The surface this antibody covers, on a nucleotidyltransferase domain-containing protein from Bacteroidota, centres on a helical stretch of aromatic and charged side chains. Beside it lie strands bearing aspartates and a loop rich in basic residues.

The target sequence: MLTFNHSGLLVPDNKIASTIQELENEFVSKIASIKRREIFEAYVKYNEDFKKVCNLDKLHQWIDGSYVTKKINPGDIDLLTFVDNSIVSQLGSKLDDFVYPKSELLYGVDAYIIEVYPENHPNNFRYRGDVAYWLDRFTKTRRIRGNKLSKGFLEIKS

The starting antibody Fv: VH: EVQLVQSGAEVKKPGASVKVSCKASGYTFTDYLMHWVRQAPGQGLEWIGYIIPEDGGTTYRRKFQGRVTMTADTSTSTVYMELSSLRSEDTAVYYCARAKRGSFGFAYWGQGTLVTVSS VL: DVQVTQSPSSLSASVGDRVTITCRSSQSHSKKYADEELSWYLHKPGKAPQLLIYEASIRASGVPDRFSGSGSGTDFTLTISSLQPEDFATYYCQQSSPRSWTFGQGTKVEIK

This is the structural model for those sequences.
Amino acid sequence: MLTFNHSGLLVPDNKIASTIQELENEFVSKIASIKRREIFEAYVKYNEDFKKVCNLDKLHQWIDGSYVTKKINPGDIDLLTFVDNSIVSQLGSKLDDFVYPKSELLYGVDAYIIEVYPENHPNNFRYRGDVAYWLDRFTKTRRIRGNKLSKGFLEIKS
Amino acid sequence: EVQLVQSGAEVKKPGASVKVSCKASGYTFTDYLMHWVRQAPGQGLEWIGYIIPEDGGTTYRRKFQGRVTMTADTSTSTVYMELSSLRSEDTAVYYCARAKRGSFGFAYWGQGTLVTVSS
Amino acid sequence: DVQVTQSPSSLSASVGDRVTITCRSSQSHSKKYADEELSWYLHKPGKAPQLLIYEASIRASGVPDRFSGSGSGTDFTLTISSLQPEDFATYYCQQSSPRSWTFGQGTKVEIK
């Protein structure tokens, strides 16, 4: 069960473990919006295509933005996908369809990839930097009257 | 109050190395990246790289790969930048800088360290 | 690599003039956060650079309201509404993100 504050933002102000079923229940079924259904179906197609290109059974994602708020008609869905650095290196430009700007054109998804470097990898600090960057972005709104409001976001392993 | 205090000016010969320090105070040292930026005479500002003081992780601009080494000493809240194989074009004022909380603008700068490389 | 280009490279102006400097990035790393990844600085010889504007349009603490920033995406503008004697300096924009911390080449504002 997801909890929201008085501003319609997820709480607590951190990553919140969730599922695709909970995402659909809370943000499509409970919110009367044709737009939300369309975005959700595009997100499902995005994940199917991503898994196929990467030869993966599951994806690890963070879901953010107005889609995971009480806003009736968000414009898109914001997400990050964690992908092992070896897969990113192997596939190169084949992943361009799954990141902004092509992901927005093809799927209506504002998407990015975090390259995962294991702890003992010499480039692990790049992974840690990316995580810190997106954690900061996803736990706050854009500025409203000079201030950013704190919020949660969803973590989905599907 | 956030303060960044750098070591004094250096004069070096080509081929030598220089190590500039930046002592931080007024904030939790391990919570922020420390950036280094330089300006050669008649040139613009040039980003060199950053260090993550918590674990020593670094990212350097490609131009400086292999010549720059950044380190941090958390017990003294001090970052060091060492530049080796110095050339005359490395003559510059070197700055440490820290971003504003919650954004990427460099709100805090050291006073600058002039490094002169001359034969 | 991201390239950041300022225009003009230099200009001459009188006290009281309105000054406009533009900054163009070759690409944005993020659609939603592009304007949160641009800063403007003032730099005078012998002094550390001073942050003027962050997140494209927000004045840093202590910066006079004659300085304003605008723009989004790849195109940004710094405006000085009425130039003062202390404003003769070099101005830099910077795109800053985990993947790029690139400064523009600078714009020197000289007294006419």

Every structure here is computed, and each verdict on binding comes from those models rather than from measurement. Binder residues carry H: or L: for the heavy or light chain, and target residues have no prefix. Numbering is sequential along each chain.

What does H:glycine 102 to asparagine, in CDR-H3, do to affinity?

Prediction: Nothing meaningful, so the start remains the running best. Asparagine keeps glycine's backbone hydrogen bond to Lys148 and adds contacts with Lys140 and Arg143. Extra contacts need not make a better design.

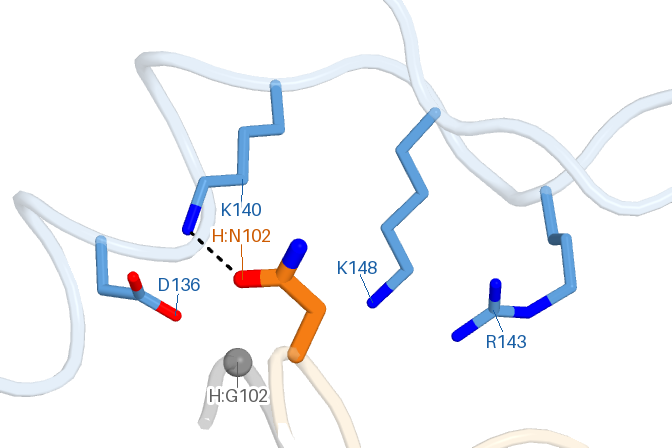
H:glycine 102 to asparagine, with the old residue gray, the new one orange, and the target's Asp136, Lys140, Arg143 and Lys148 blue. Each close-up shows one of several predicted models, with close polar atoms joined by dashes; some don't hold up in repeat predictions, and the text doesn't count them.

How would you rate H:aspartate 55 to threonine, H:glycine 102 to valine and L:tyrosine 33 to alanine together?

Prediction: Harmful, most likely, and none is kept. In the start, H:Asp55 forms a salt bridge with Arg128, H:Gly102 bonds to Lys148, and L:Tyr33 rests against Trp134 and Arg137. The variant cannot be placed reliably on the target, so its contacts and the edit responsible remain unknown.

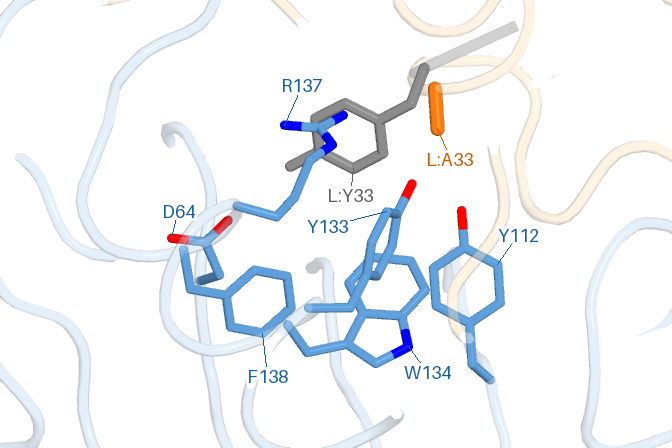
L:tyrosine 33 to alanine, with Tyr112, Tyr133, Trp134 and Arg137.

Does H:glycine 105 to tyrosine, in CDR-H3, damage binding?

Prediction: It doesn't; binding improves, and the edit is kept. Neither residue makes a lasting contact with the target, so the effect is presumably indirect, perhaps through loop shape. Nearby, H:Gly102 gains a backbone hydrogen bond to Arg137, while CDR-L1 trades some contacts for others.

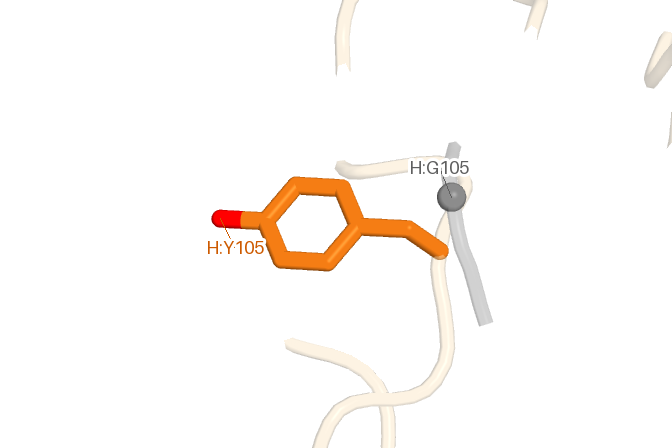
H:glycine 105 to tyrosine, with no target residue near enough to draw.

After H:threonine 58 to arginine and H:serine 103 to glutamate, does binding go down?

Prediction: No, it rises greatly, and both edits join the running best. In CDR-H2, threonine only grazes Phe125, whereas arginine lies against it and forms a backbone-to-backbone hydrogen bond. In CDR-H3, glutamate replaces an unengaged serine and pairs with Arg143 and Lys148, a natural match for that basic loop. The pose also shifts, and H:Arg101 gains a salt bridge with Asp136. This round cannot divide the credit.

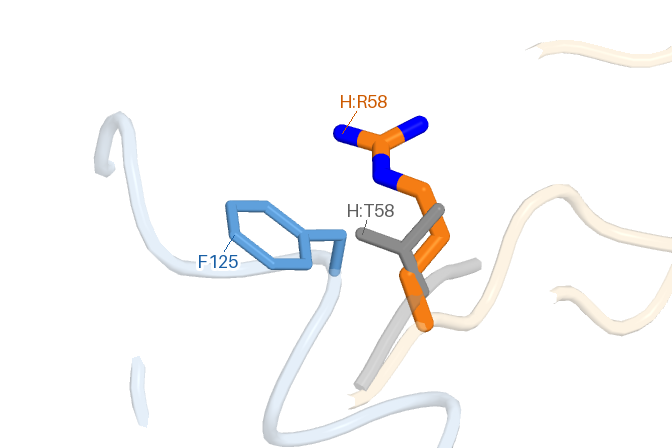
H:threonine 58 to arginine beside Phe125, with the old binder laid onto the new pose.

What happens to affinity with L:glutamate 37 to methionine, in CDR-L1?

Prediction: It falls, and the edit is dropped. Methionine still leans on Tyr133, but gives up glutamate's hydrogen bond to that residue and its salt bridge with Arg137. Losing these with little in return probably explains the decline.

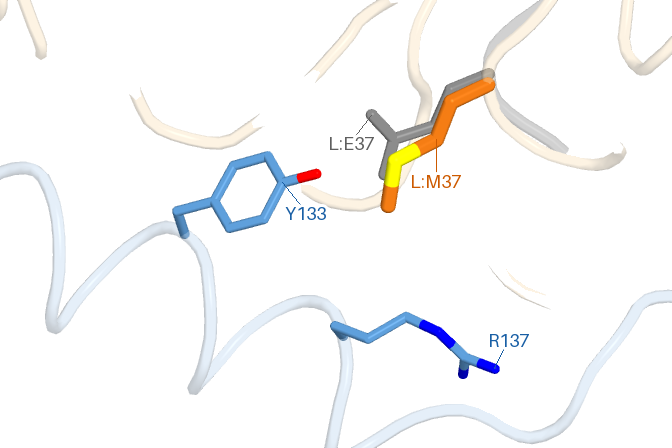
L:glutamate 37 to methionine, with Tyr133 and Arg137.

How does H:arginine 58 to proline rate?

Prediction: Very harmful, most likely, so arginine stays. Proline merely brushes Phe125 and Arg128, and the backbone bond to Phe125 disappears. With no amide hydrogen and a rigid ring, proline may distort this segment. That would fit the wider losses: H:Tyr60 leaves Phe125, and H:Glu103 loses its bridge to Arg143.

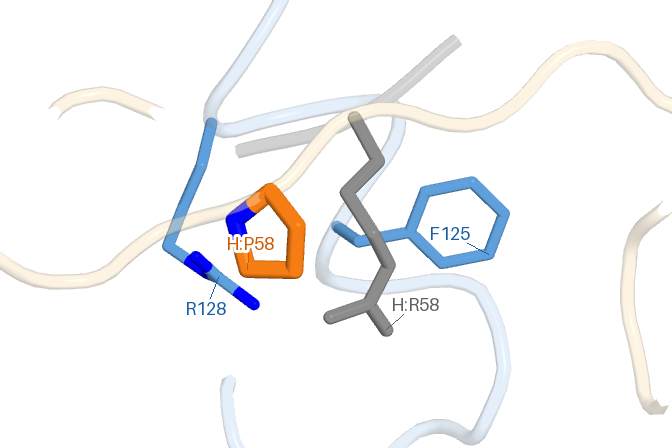
H:arginine 58 to proline, with Phe125 and Arg128.

Do H:glycine 57 to leucine and L:glutamate 55 to aspartate damage binding?

Prediction: They do; binding suffers, and neither is kept. Where glycine makes only glancing contact, leucine settles against Arg128 and Ala132, but neighbouring H:Arg58 and H:Tyr60 lose Phe125. In CDR-L2, glutamate bridges to both Arg143 and Lys148, while the shorter aspartate holds only Arg143. Either edit could be responsible.

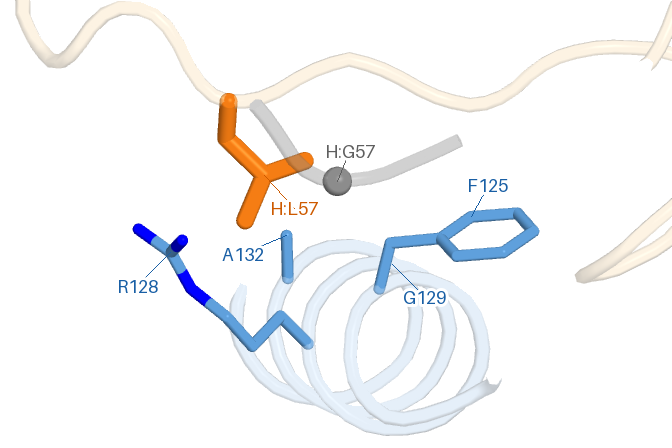
H:glycine 57 to leucine, with Phe125, Arg128, Gly129 and Ala132.

Does binding drop after L:glutamate 37 to lysine and L:tyrosine 54 to histidine?

Prediction: Yes, sharply, and the running best stands. Lysine loses glutamate's bonds to Tyr133 and Arg137, and L:Tyr33 slips off Tyr112 and Trp134. Framework position L:54 hardly reaches Arg143 with either side chain. Repulsion between the lysine and Arg137 is a plausible cause, though the edits are not tested apart.

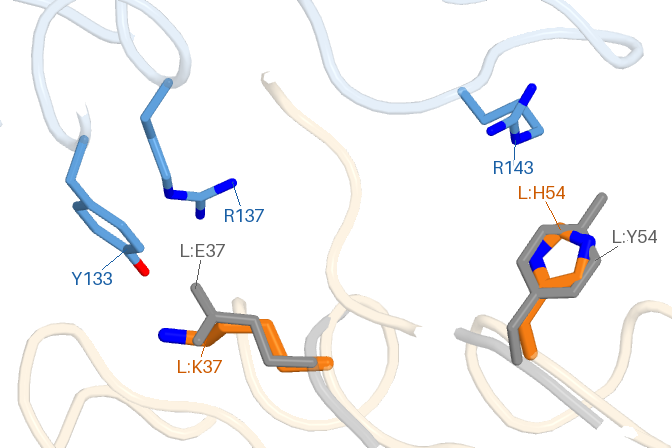
L:glutamate 37 to lysine and L:tyrosine 54 to histidine, with Tyr133, Arg137 and Arg143.

What do L:histidine 29 to leucine, L:glutamate 37 to alanine and L:arginine 99 to asparagine do to affinity?

Prediction: They raise it, and all three carry forward. Leucine replaces a loosely engaged histidine in CDR-L1 and makes hydrophobic contact with Trp134. Alanine gives up the bonds to Tyr133 and Arg137. In CDR-L3, asparagine loses salt bridges with Glu115 and Asp130 but removes a positive charge from beside Arg126.

Elsewhere, new backbone hydrogen bonds link L:Tyr33 to Arg137 and L:Ser96 to Tyr133, while H:Arg58 loses its bond to Phe125. No single edit can claim the gain, but L:Glu37 is evidently dispensable in this combination.

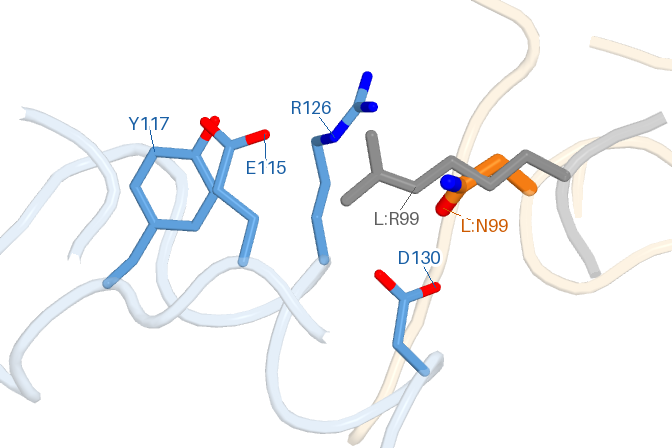
L:arginine 99 to asparagine, with Glu115, Tyr117, Arg126 and Asp130.

How would you rate L:glutamine 27 to lysine, L:lysine 31 to valine and L:tyrosine 33 to arginine, all in CDR-L1?

Prediction: Harmful, most likely, and the set is dropped. Lysine loses glutamine's contact with Pro101, and position L:31 is marginal before and after. Tyrosine fits against Tyr112, Trp134 and Arg137 and hydrogen-bonds to Asp78; arginine forfeits all that and brings a like charge near Arg137. This looks the costliest edit, although the round does not isolate it.

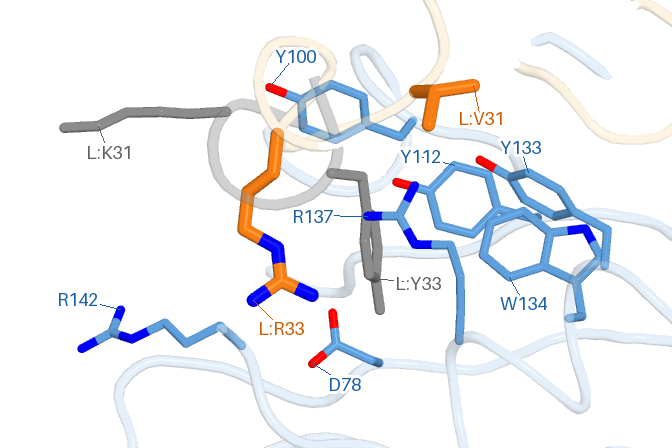
L:tyrosine 33 to arginine and L:lysine 31 to valine, with Asp78, Tyr100, Tyr112, Trp134 and Arg137.

Is binding damaged by H:threonine 59 to glutamate, L:serine 28 to leucine and L:glutamate 36 to tryptophan?

Prediction: It is, severely, and none is kept. H:Glu59 turns a faint contact with Arg126 into a salt bridge, while L:Leu28 loses serine's slight touch on Tyr100 and Tyr112. Tryptophan lies against Arg142 but sacrifices glutamate's bridges to Arg137 and Lys148. The pose shifts, and H:Glu103 also loses its bridge to Lys148, so poorer charge pairing there may outweigh the gains.

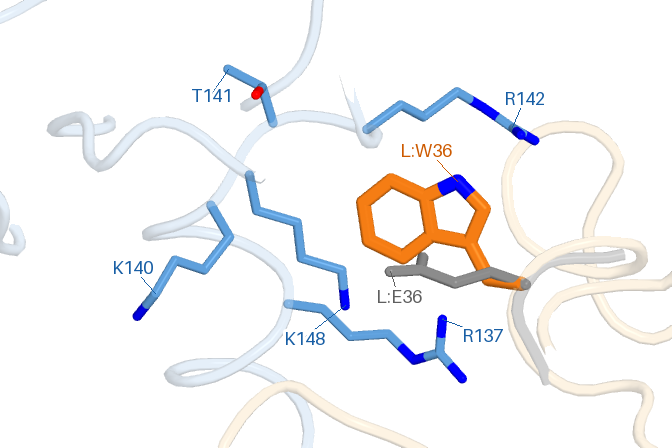
L:glutamate 36 to tryptophan, with Arg137, Lys140, Arg142 and Lys148.

After L:tyrosine 33 to phenylalanine, does binding go down?

Prediction: Yes, a long way, so tyrosine stays. The ring still sits against Tyr112, Trp134 and Arg137, but without the hydroxyl there is no hydrogen bond to Asp78. The backbone bond to Arg137 goes too, as does the bridge from L:Lys32 to Asp110. The hydroxyl probably helps anchor the whole loop.

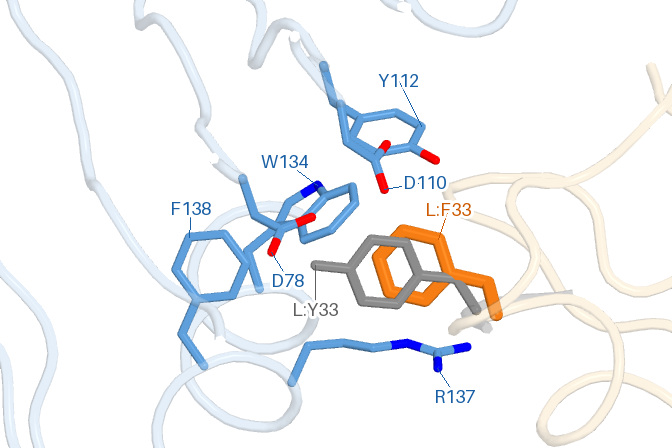
L:tyrosine 33 to phenylalanine, with Asp78, Asp110, Tyr112, Trp134 and Arg137.

What does H:arginine 58 to valine do to affinity?

Prediction: Nothing meaningful; affinity holds steady, and the running best keeps arginine. By now arginine only skims Phe125, and valine does likewise. This suggests that proline's earlier penalty reflects its backbone more than the missing arginine, though the surrounding design has changed since.

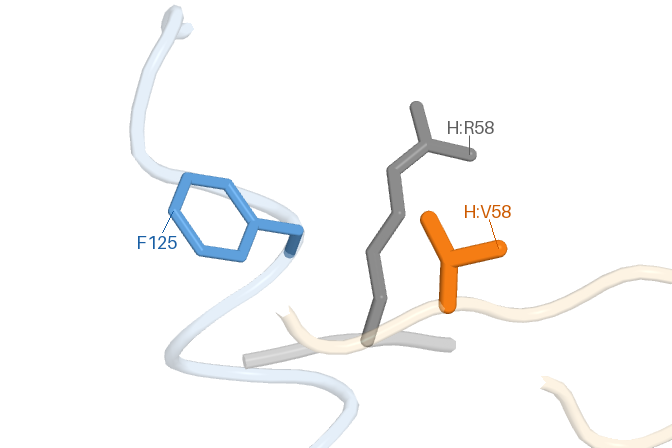
H:arginine 58 to valine, with Phe125.

How does H:glycine 102 to aspartate rate?

Prediction: Very harmful, most likely, and glycine stays. The backbone bond to Lys148 survives, but the one to Asp136 is lost, and H:Arg101 no longer nestles against that residue. Since the similarly sized asparagine is tolerated in the starting design, repulsion from Asp136 seems a likelier cause than bulk, despite the lysines nearby.

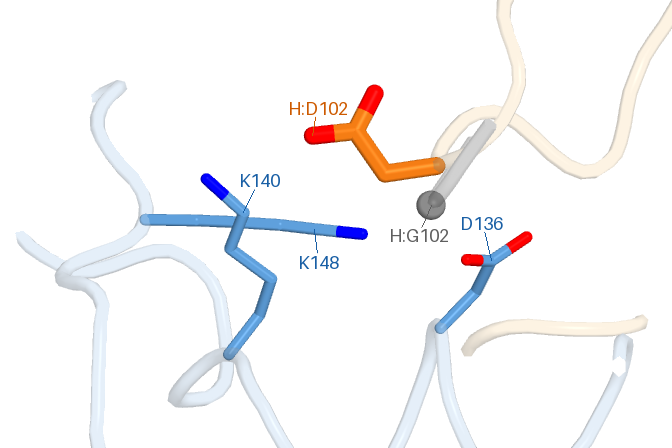
H:glycine 102 to aspartate, with Asp136, Lys140 and Lys148.

The best design overall comes from the ninth round, with a confidently modelled interface and far better predicted binding than the start. It carries H:Arg58, H:Glu103, H:Tyr105, L:Leu29, L:Ala37 and L:Asn99.

Its sequence: VH: EVQLVQSGAEVKKPGASVKVSCKASGYTFTDYLMHWVRQAPGQGLEWIGYIIPEDGGRTYRRKFQGRVTMTADTSTSTVYMELSSLRSEDTAVYYCARAKRGEFYFAYWGQGTLVTVSS VL: DVQVTQSPSSLSASVGDRVTITCRSSQSLSKKYADEALSWYLHKPGKAPQLLIYEASIRASGVPDRFSGSGSGTDFTLTISSLQPEDFATYYCQQSSPNSWTFGQGTKVEIK

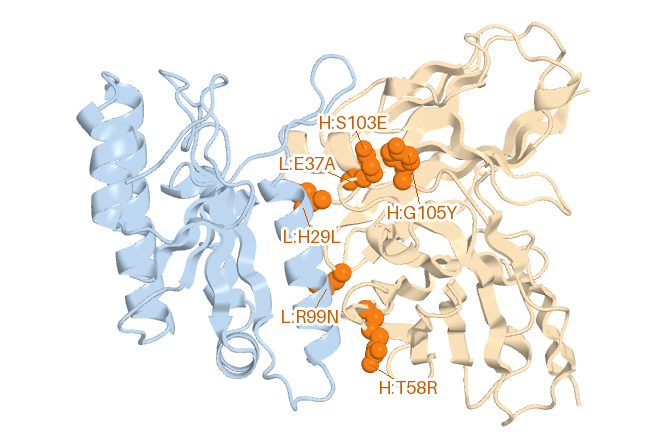
The final complex, with the target pale blue, the binder pale orange, and side chains that differ from the start as orange spheres.

So what does this target want? At the centre, the predictions favor tyrosine at L:33, with its ring against Tyr112, Trp134 and Arg137 and its hydroxyl on Asp78. Around it, nonpolar L:Leu29, L:Pro98 and H:Phe104 cover Tyr133 and Trp134. They also favor matched charges: glutamates at L:36, L:55 and H:103 for the patch of Arg137, Arg143 and Lys148, L:Lys32 for Asp76, Asp78 and Asp110, and H:Arg101 for Asp136. Tyrosine is preferred to glycine at H:105 even without a steady contact, and H:58 accepts arginine or valine.

The predictions argue against proline at H:58, aspartate at H:102, methionine as a lone edit at L:37, and removing the hydroxyl of L:Tyr33. Less certainly, because those edits come in groups, they also discourage placing positive charge beside Arg137 and replacing the glutamates that reach Lys148.